Client: The target is a MerR family transcriptional regulator from Clostridioides difficile: MEKQYFTTGEFAKLCGISKQTLIFYDKIGIFSPEYKDKNNYRYYSVYQYDTLDILQSLREIGMSLEEIKEYIQNRTPQLCVKMLKEEEKKIREKIKN

The starting antibody Fv, numbered sequentially along each chain, is: VH: EVQLVESGGGLVQPGGSLRLSCAASGFTFSNSQMHWVRQAPGKGLEWVASIIVGYNYPSYADSVKGRFTISADTSKNTAYLQMNSLRAEDTAVYYCARSRRIYELYWGQGTLVTVSS VL: DIQMTQSPSSLSASVGDRVTITCRASQSVYFMLAWYQQKPGKAPKLLIYSAIFRQSGVPSRFSGSRSGTDFTLTISSLQPEDFATYYCQQGDFLLWTFGQGTKVEIK

A model of the two together, with the target as the first chain:
Amino acid sequence: MEKQYFTTGEFAKLCGISKQTLIFYDKIGIFSPEYKDKNNYRYYSVYQYDTLDILQSLREIGMSLEEIKEYIQNRTPQLCVKMLKEEEKKIREKIKN
Amino acid sequence: EVQLVESGGGLVQPGGSLRLSCAASGFTFSNSQMHWVRQAPGKGLEWVASIIVGYNYPSYADSVKGRFTISADTSKNTAYLQMNSLRAEDTAVYYCARSRRIYELYWGQGTLVTVSS
Amino acid sequence: DIQMTQSPSSLSASVGDRVTITCRASQSVYFMLAWYQQKPGKAPKLLIYSAIFRQSGVPSRFSGSRSGTDFTLTISSLQPEDFATYYCQQGDFLLWTFGQGTKVEIK
């Protein structure tokens, strides 16, 4: 039977971020576990991996916490594309130098 | 112009307390992460604590948990490090730093804390 | 917790030499690693963020790379002003971990 859910620690390791960062994301509502059990343990699904991977990629190119939150709340491709284009120009400029 | 000015360092006896301040200007304080990093004489950099200012969300190195408290006062644009139960190994230059976008990282000049009998 | 193992602890090189400094993470941190330069009596200066991106104002002789959990800072042609101590740092909003540092001395 394939694993459908991960604990916070397992999901953090899979995604290359700290467990404390995942807990923080849940507390401020930008990325939450699929469910919490009756003891409040957090469980993330395999289907959530791609969403977190996108968020972390946006952070890695430079995006601030408030910019990431704005992206999540608006959930528009146009905002994401605008932010990526701004950072892409800087990255290309740095590579040429 | 971004400026971070640490103050409050000095000589203190083991078991004593000290509060460091990091006065900030030139950026929006409430959307920042603030960090304390220390460096013992002749040694490397050691992270101490961070706070996500807009959410009042602190974190600490294991070496200082239970003894140090990081805080931020948005009305004064100032981050603080309350240091209690000080030990000789806490002797260091303490830097504050500010981050927002990952490449928007700025450092203060540091303030010296000496813990000695 | 994530541990960063930085090597070497010191090195001596001549102006014009290619210098490499490495950090290894104890687990995957993806691209969340930075490189800093620190000169005596000064605060650290960010050189490389997110493993591979050069900070604004940093000379093009500085570059960063990643292979799995191994991270490398390269100075392609060492200059006299590059005499400093270099640190890697893992972490983002909350939990930072520094490598032990590499002192680069001009021969």

Consultant: All structures and outcomes here are computed predictions, not measurements.

Client: What's the likely effect of heavy G to K at position 54, heavy Y to F at position 57 and light F to S at position 31?

Consultant: Likely a gain in binding, so this becomes the incumbent. In CDR-H2, F57 keeps target F24 and adds K27, while position 54 still makes no steady contact. In CDR-L1, S31 trades packing against target E60 for a backbone hydrogen bond, and neighbouring Y30 gains target I17 and D53. Heavy I102 loses target G62. No single change can be credited.

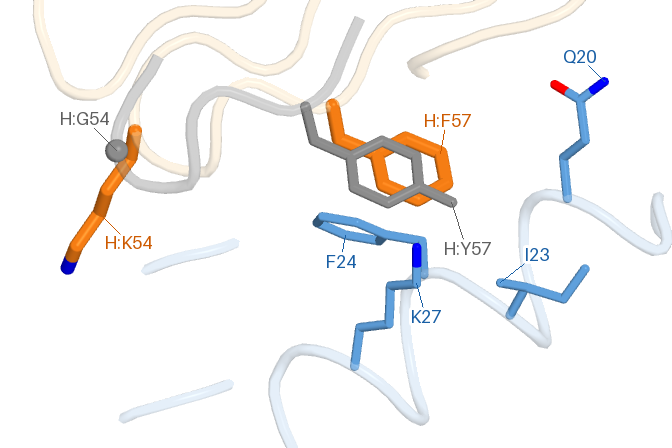
Heavy Y57F and G54K near target F24 and K27, with old side chains gray, new ones orange and target residues blue. Here and below, any dashes link polar atoms that lie close in one sampled model; a bond that most other predictions lack is treated as absent in the text.

Client: Do light S to N at position 28, S to D at position 31 and D to E at position 92 weaken or strengthen the grip?

Consultant: They greatly weaken the predicted grip, leaving no reliable pose. In the incumbent, light D92 in CDR-L3 forms a salt bridge with target R59. Light D31 might repel target E60, but that is inference.

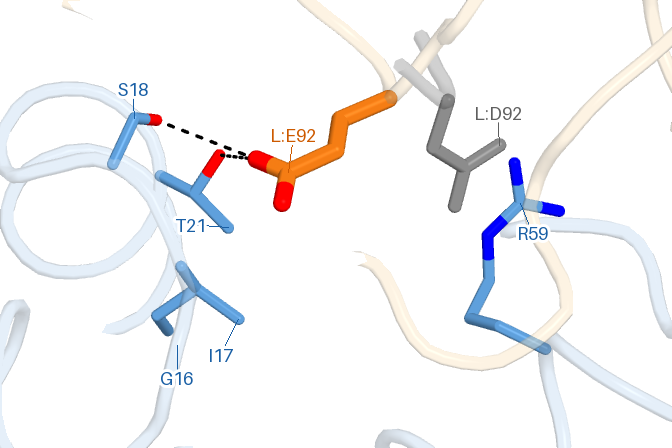
Light D92E near target S18 and R59.

Client: Is binding enhanced by light M to L at position 32?

Consultant: No, predicted binding is sharply diminished, with no dependable placement. M32 lies against target R59 and E60, where branched leucine may fit less well than flexible methionine.

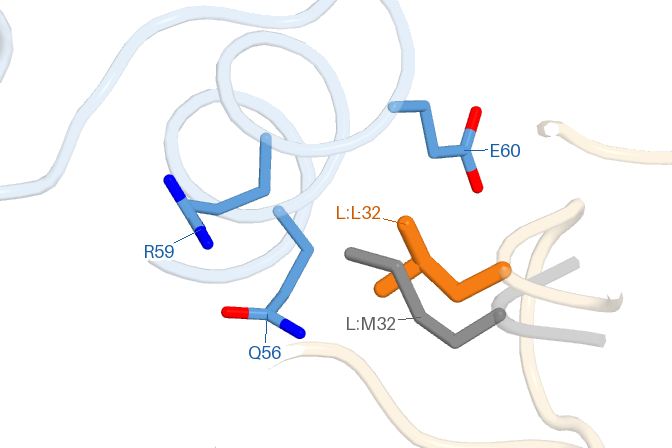
Light M32L near target R59 and E60.

Client: Do heavy I to F at position 52, heavy R to Q at position 101 and light Y to H at position 30 undermine the incumbent?

Consultant: Yes, severely, as modelled, and the pose becomes uncertain. Heavy I52 touched target F24, R101 in CDR-H3 paired with target E67, and light Y30 hydrogen-bonded to target D53. Any of these could matter.

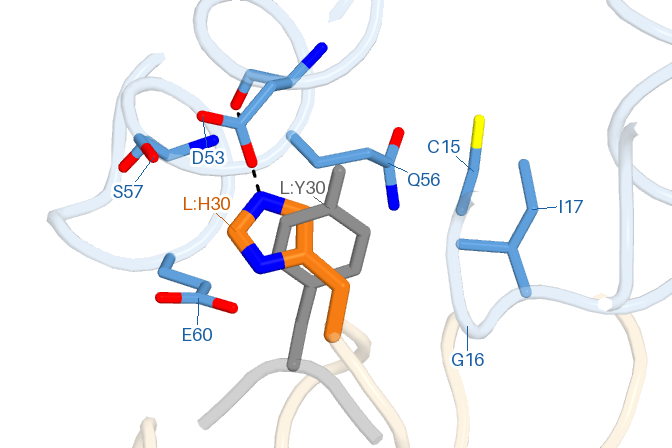
Light Y30H near target D53, Q56 and E60.

Client: Are heavy Y to Q at position 55, heavy R to N at position 100 and light V to P at position 29 a downgrade?

Consultant: Yes, a large predicted downgrade, without a credible pose. Heavy Y55 covered target F24 and I28 and hydrogen-bonded to K69; heavy R100 met target R59 and S64. Losing the ring may hurt, as may proline's constraint on CDR-L1.

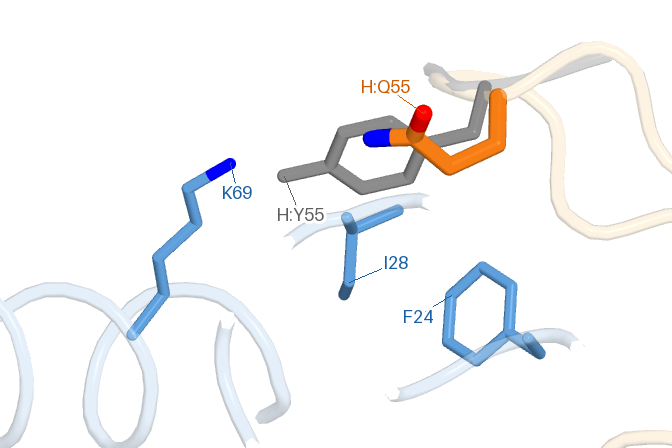
Heavy Y55Q, overlaid on the incumbent's pose, near target F24, I28 and K69.

Client: What's the likely effect of light F to D at position 93?

Consultant: Likely a loss in binding. F93 nestles among target T21, F24, Y25 and L65. Aspartate keeps only L65 and pairs with target R59, while light D92 loses that salt bridge. Charge seems a poor substitute for a ring on this largely hydrophobic patch.

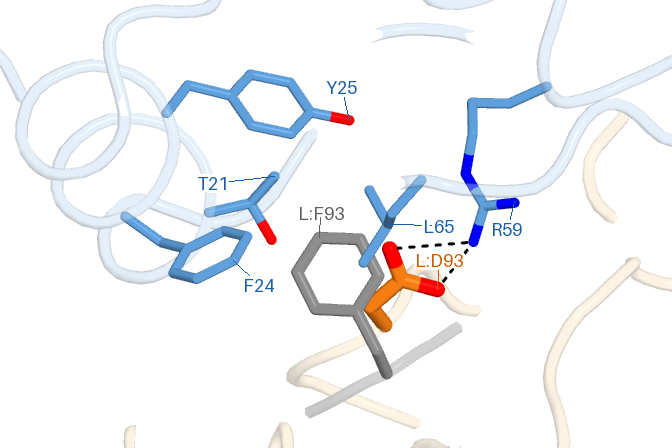
Light F93D near target F24, Y25, R59 and L65.

Client: Do light Y to E at position 49, R to Q at position 54 and F to M at position 93 weaken or strengthen the grip?

Consultant: They weaken it greatly in the prediction, and no trustworthy pose emerges. Framework Y49 rested against target K94, and light R54 only grazed the target's end. Methionine keeps position 93 hydrophobic but lacks the ring; its share of the loss is unknown.

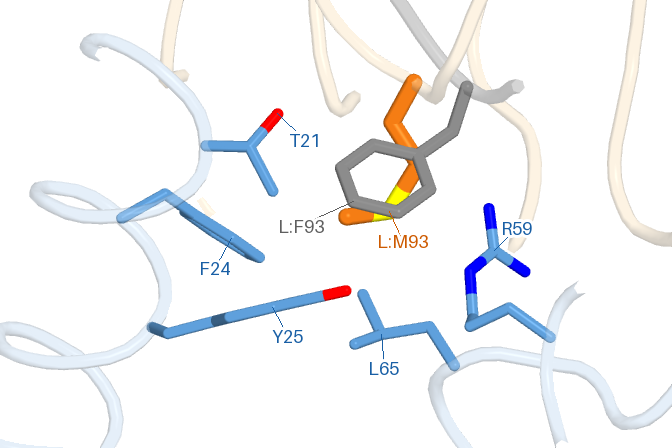
Light F93M near target F24, Y25 and L65.

Client: Is binding enhanced by light V to I at position 29, Y to N at position 30 and F to E at position 93?

Consultant: No, expected binding is much diminished. Position 29 stays peripheral, while N30 gives up tyrosine's packing with target I17, D53, Q56 and E60. Light E93 bonds to target Y25 and R59 but loses F24 and L65. The new polar contacts apparently cannot compensate.

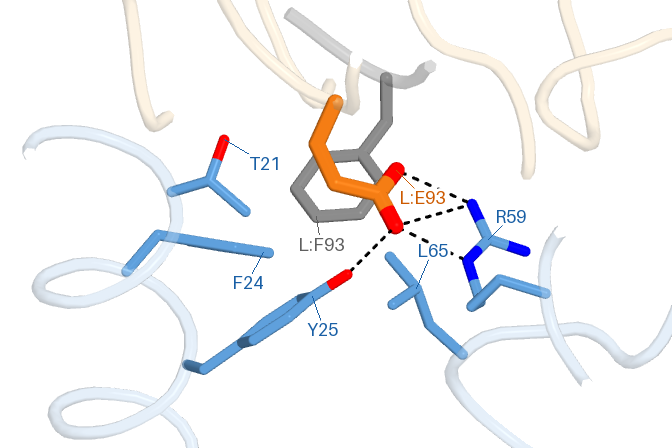
Light F93E near target Y25 and R59.

Client: Do heavy F to Y at position 57, light Q to S at position 27 and light D to E at position 92 undermine the incumbent?

Consultant: Yes, the predicted loss is large. Yet heavy Y57 retains target F24 and K27, and light E92 still pairs with target R59. Light position 27 loses a faint touch on target G16, and light F93 loses target T21. The contacts hardly explain the drop.

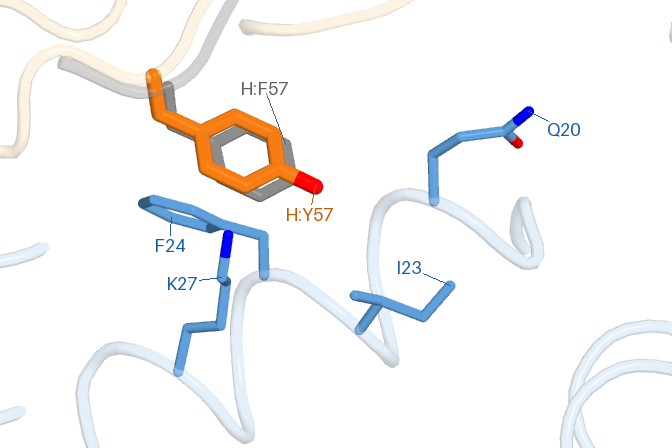
Heavy F57Y near target F24 and K27.

Client: Are heavy I to Y at position 52, light Y to S at position 30 and light D to L at position 92 a downgrade?

Consultant: Yes, a steep predicted downgrade, with the pose unresolved. Serine probably cannot span the target surface light Y30 covered, and leucine cannot form a salt bridge with target R59.

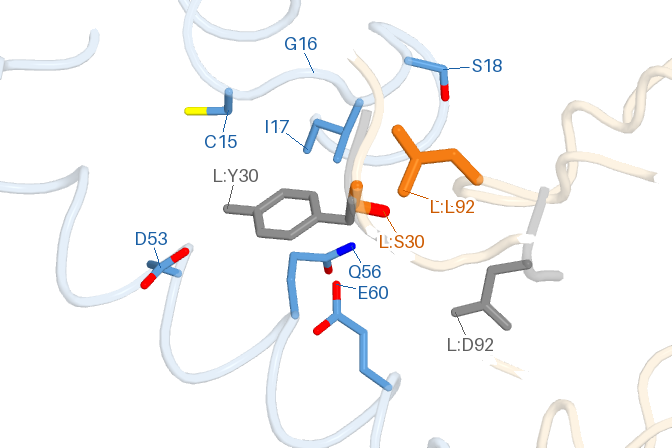
Light Y30S and D92L, overlaid on the incumbent's pose, near target I17, D53 and Q56.

Client: What's the likely effect of heavy Q to L at position 33, heavy Y to L at position 55 and light Y to Q at position 30?

Consultant: Likely a major loss, with no convincing placement. Heavy Q33 was marginal, but the tyrosines supplied both packing and hydrogen bonds, to target K69 and D53 respectively, so their removal is a plausible cause.

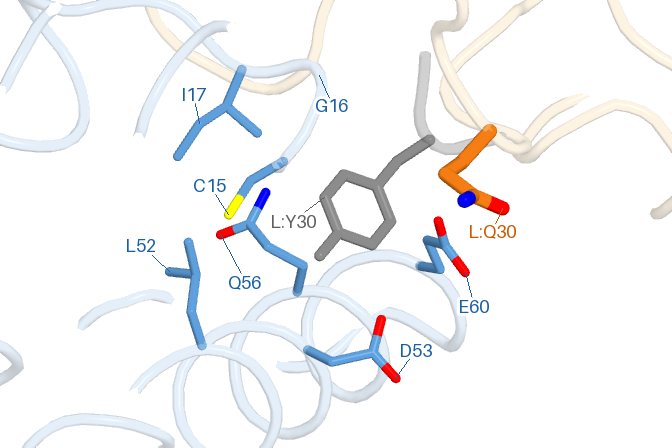
Light Y30Q, overlaid on the incumbent's pose, near target D53, Q56 and E60.

Client: Does heavy I to Y at position 52 alone weaken or strengthen the grip?

Consultant: It greatly weakens the modelled grip. Tyrosine keeps target F24, adds L65 and hydrogen-bonds to E66, but heavy R100 loses target R59 and S64. The bulkier side chain may shift the fit at CDR-H3's expense.

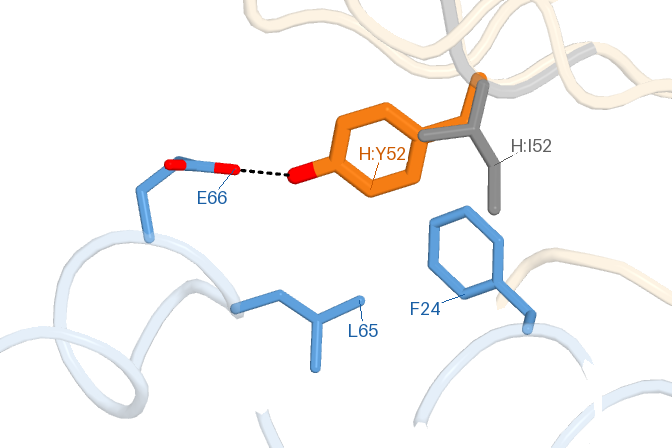
Heavy I52Y near target F24, L65 and E66.

Client: Is binding enhanced by light D to Y at position 92?

Consultant: No, predicted binding falls sharply and the pose is unreliable. A bulky neutral ring replaces the partner of target R59. Glutamate candidates also fared badly, though with other changes, so both size and charge may matter.

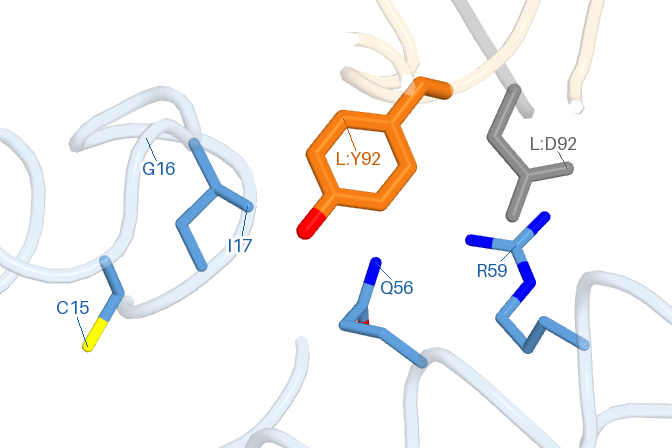
Light D92Y near target Q56 and R59.

Client: Do light Y to N at position 30, S to D at position 50 and L to P at position 95 undermine the incumbent?

Consultant: Yes, heavily, in a prediction that settles on no pose. S50 in CDR-L2 hydrogen-bonded to the backbone of target E60, where aspartate could meet repulsion. Light Y30's ring also goes, as does light L95, which touched target Q20.

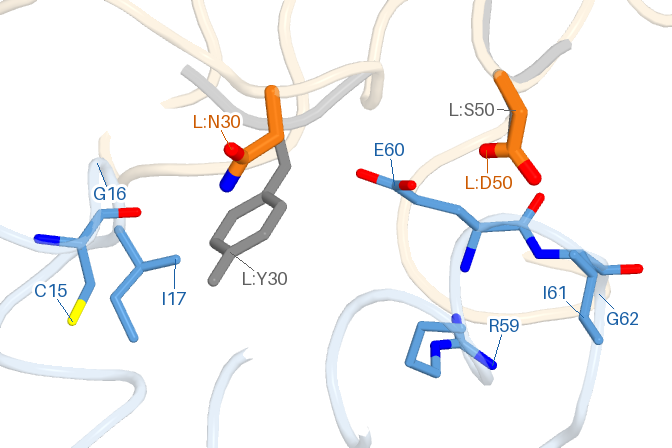
Light Y30N and S50D, overlaid on the incumbent's pose, near target I17 and E60.

Client: Are light S to F at position 28, S to T at position 31 and D to E at position 92 a downgrade?

Consultant: Yes, a large predicted downgrade. Light F28 remains peripheral and T31 adds contact with target E60, but E92 touches target R59 without the salt bridge. Heavy R100 also loses target R59 and S64, possibly outweighing the gains.

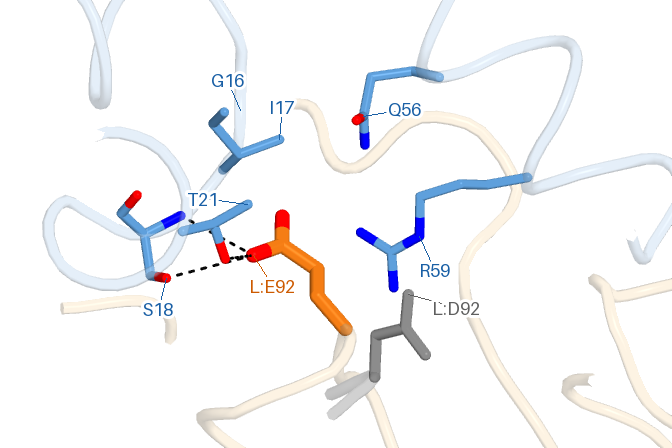
Light D92E near target Q56 and R59.

Client: What's the likely effect of light Y to R at position 30?

Consultant: Likely a gain, making this the incumbent. Arginine gives up target I17 but keeps Q56, forms salt bridges with D53 and E60, and hydrogen-bonds to S57 and the D53 backbone. A long, positive side chain appears to suit this acidic stretch of helix.

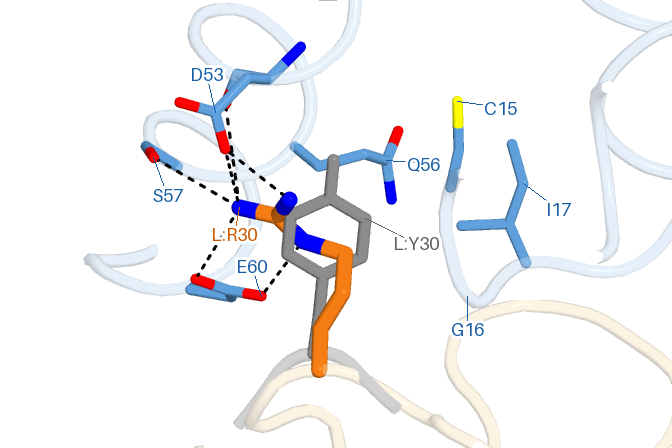
Light Y30R near target D53, Q56, S57 and E60.

Client: Which design is best overall, and what does this target want?

Consultant: The predicted best carries heavy K54 and F57 with light R30 and S31: VH: EVQLVESGGGLVQPGGSLRLSCAASGFTFSNSQMHWVRQAPGKGLEWVASIIVKYNFPSYADSVKGRFTISADTSKNTAYLQMNSLRAEDTAVYYCARSRRIYELYWGQGTLVTVSS VL: DIQMTQSPSSLSASVGDRVTITCRASQSVRSMLAWYQQKPGKAPKLLIYSAIFRQSGVPSRFSGSRSGTDFTLTISSLQPEDFATYYCQQGDFLLWTFGQGTKVEIK

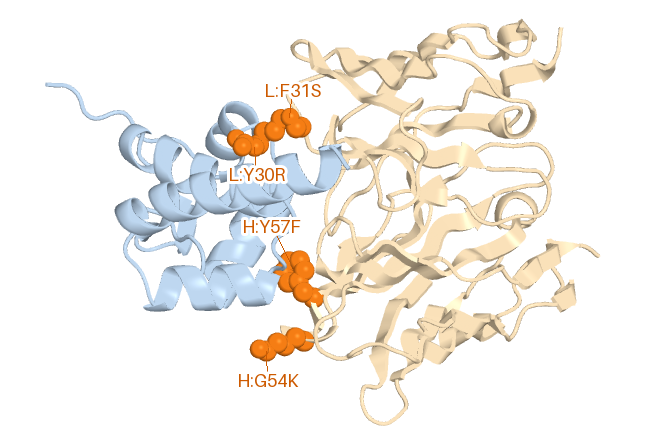
The final complex, with the target pale blue, the binder pale orange and changed side chains as orange spheres.

The predictions favor opposite charges at the target's charged sites: light R30 at D53 and E60, light D92 at R59, heavy R101 at E67 and, less certainly, heavy K54 at E66. Around target F24 they favor hydrophobic packing from light F93 and heavy I52, Y55 and F57. They also favor keeping flexible light M32, small light S50 and the contacts of heavy R100 with target R59 and S64.

They disfavor leucine at light 32, an acid at light 93 and tyrosine at heavy 52 or light 92. Shorter polar residues at light 30 and new acids near target E60 also look unfavorable, though these appear only alongside other changes.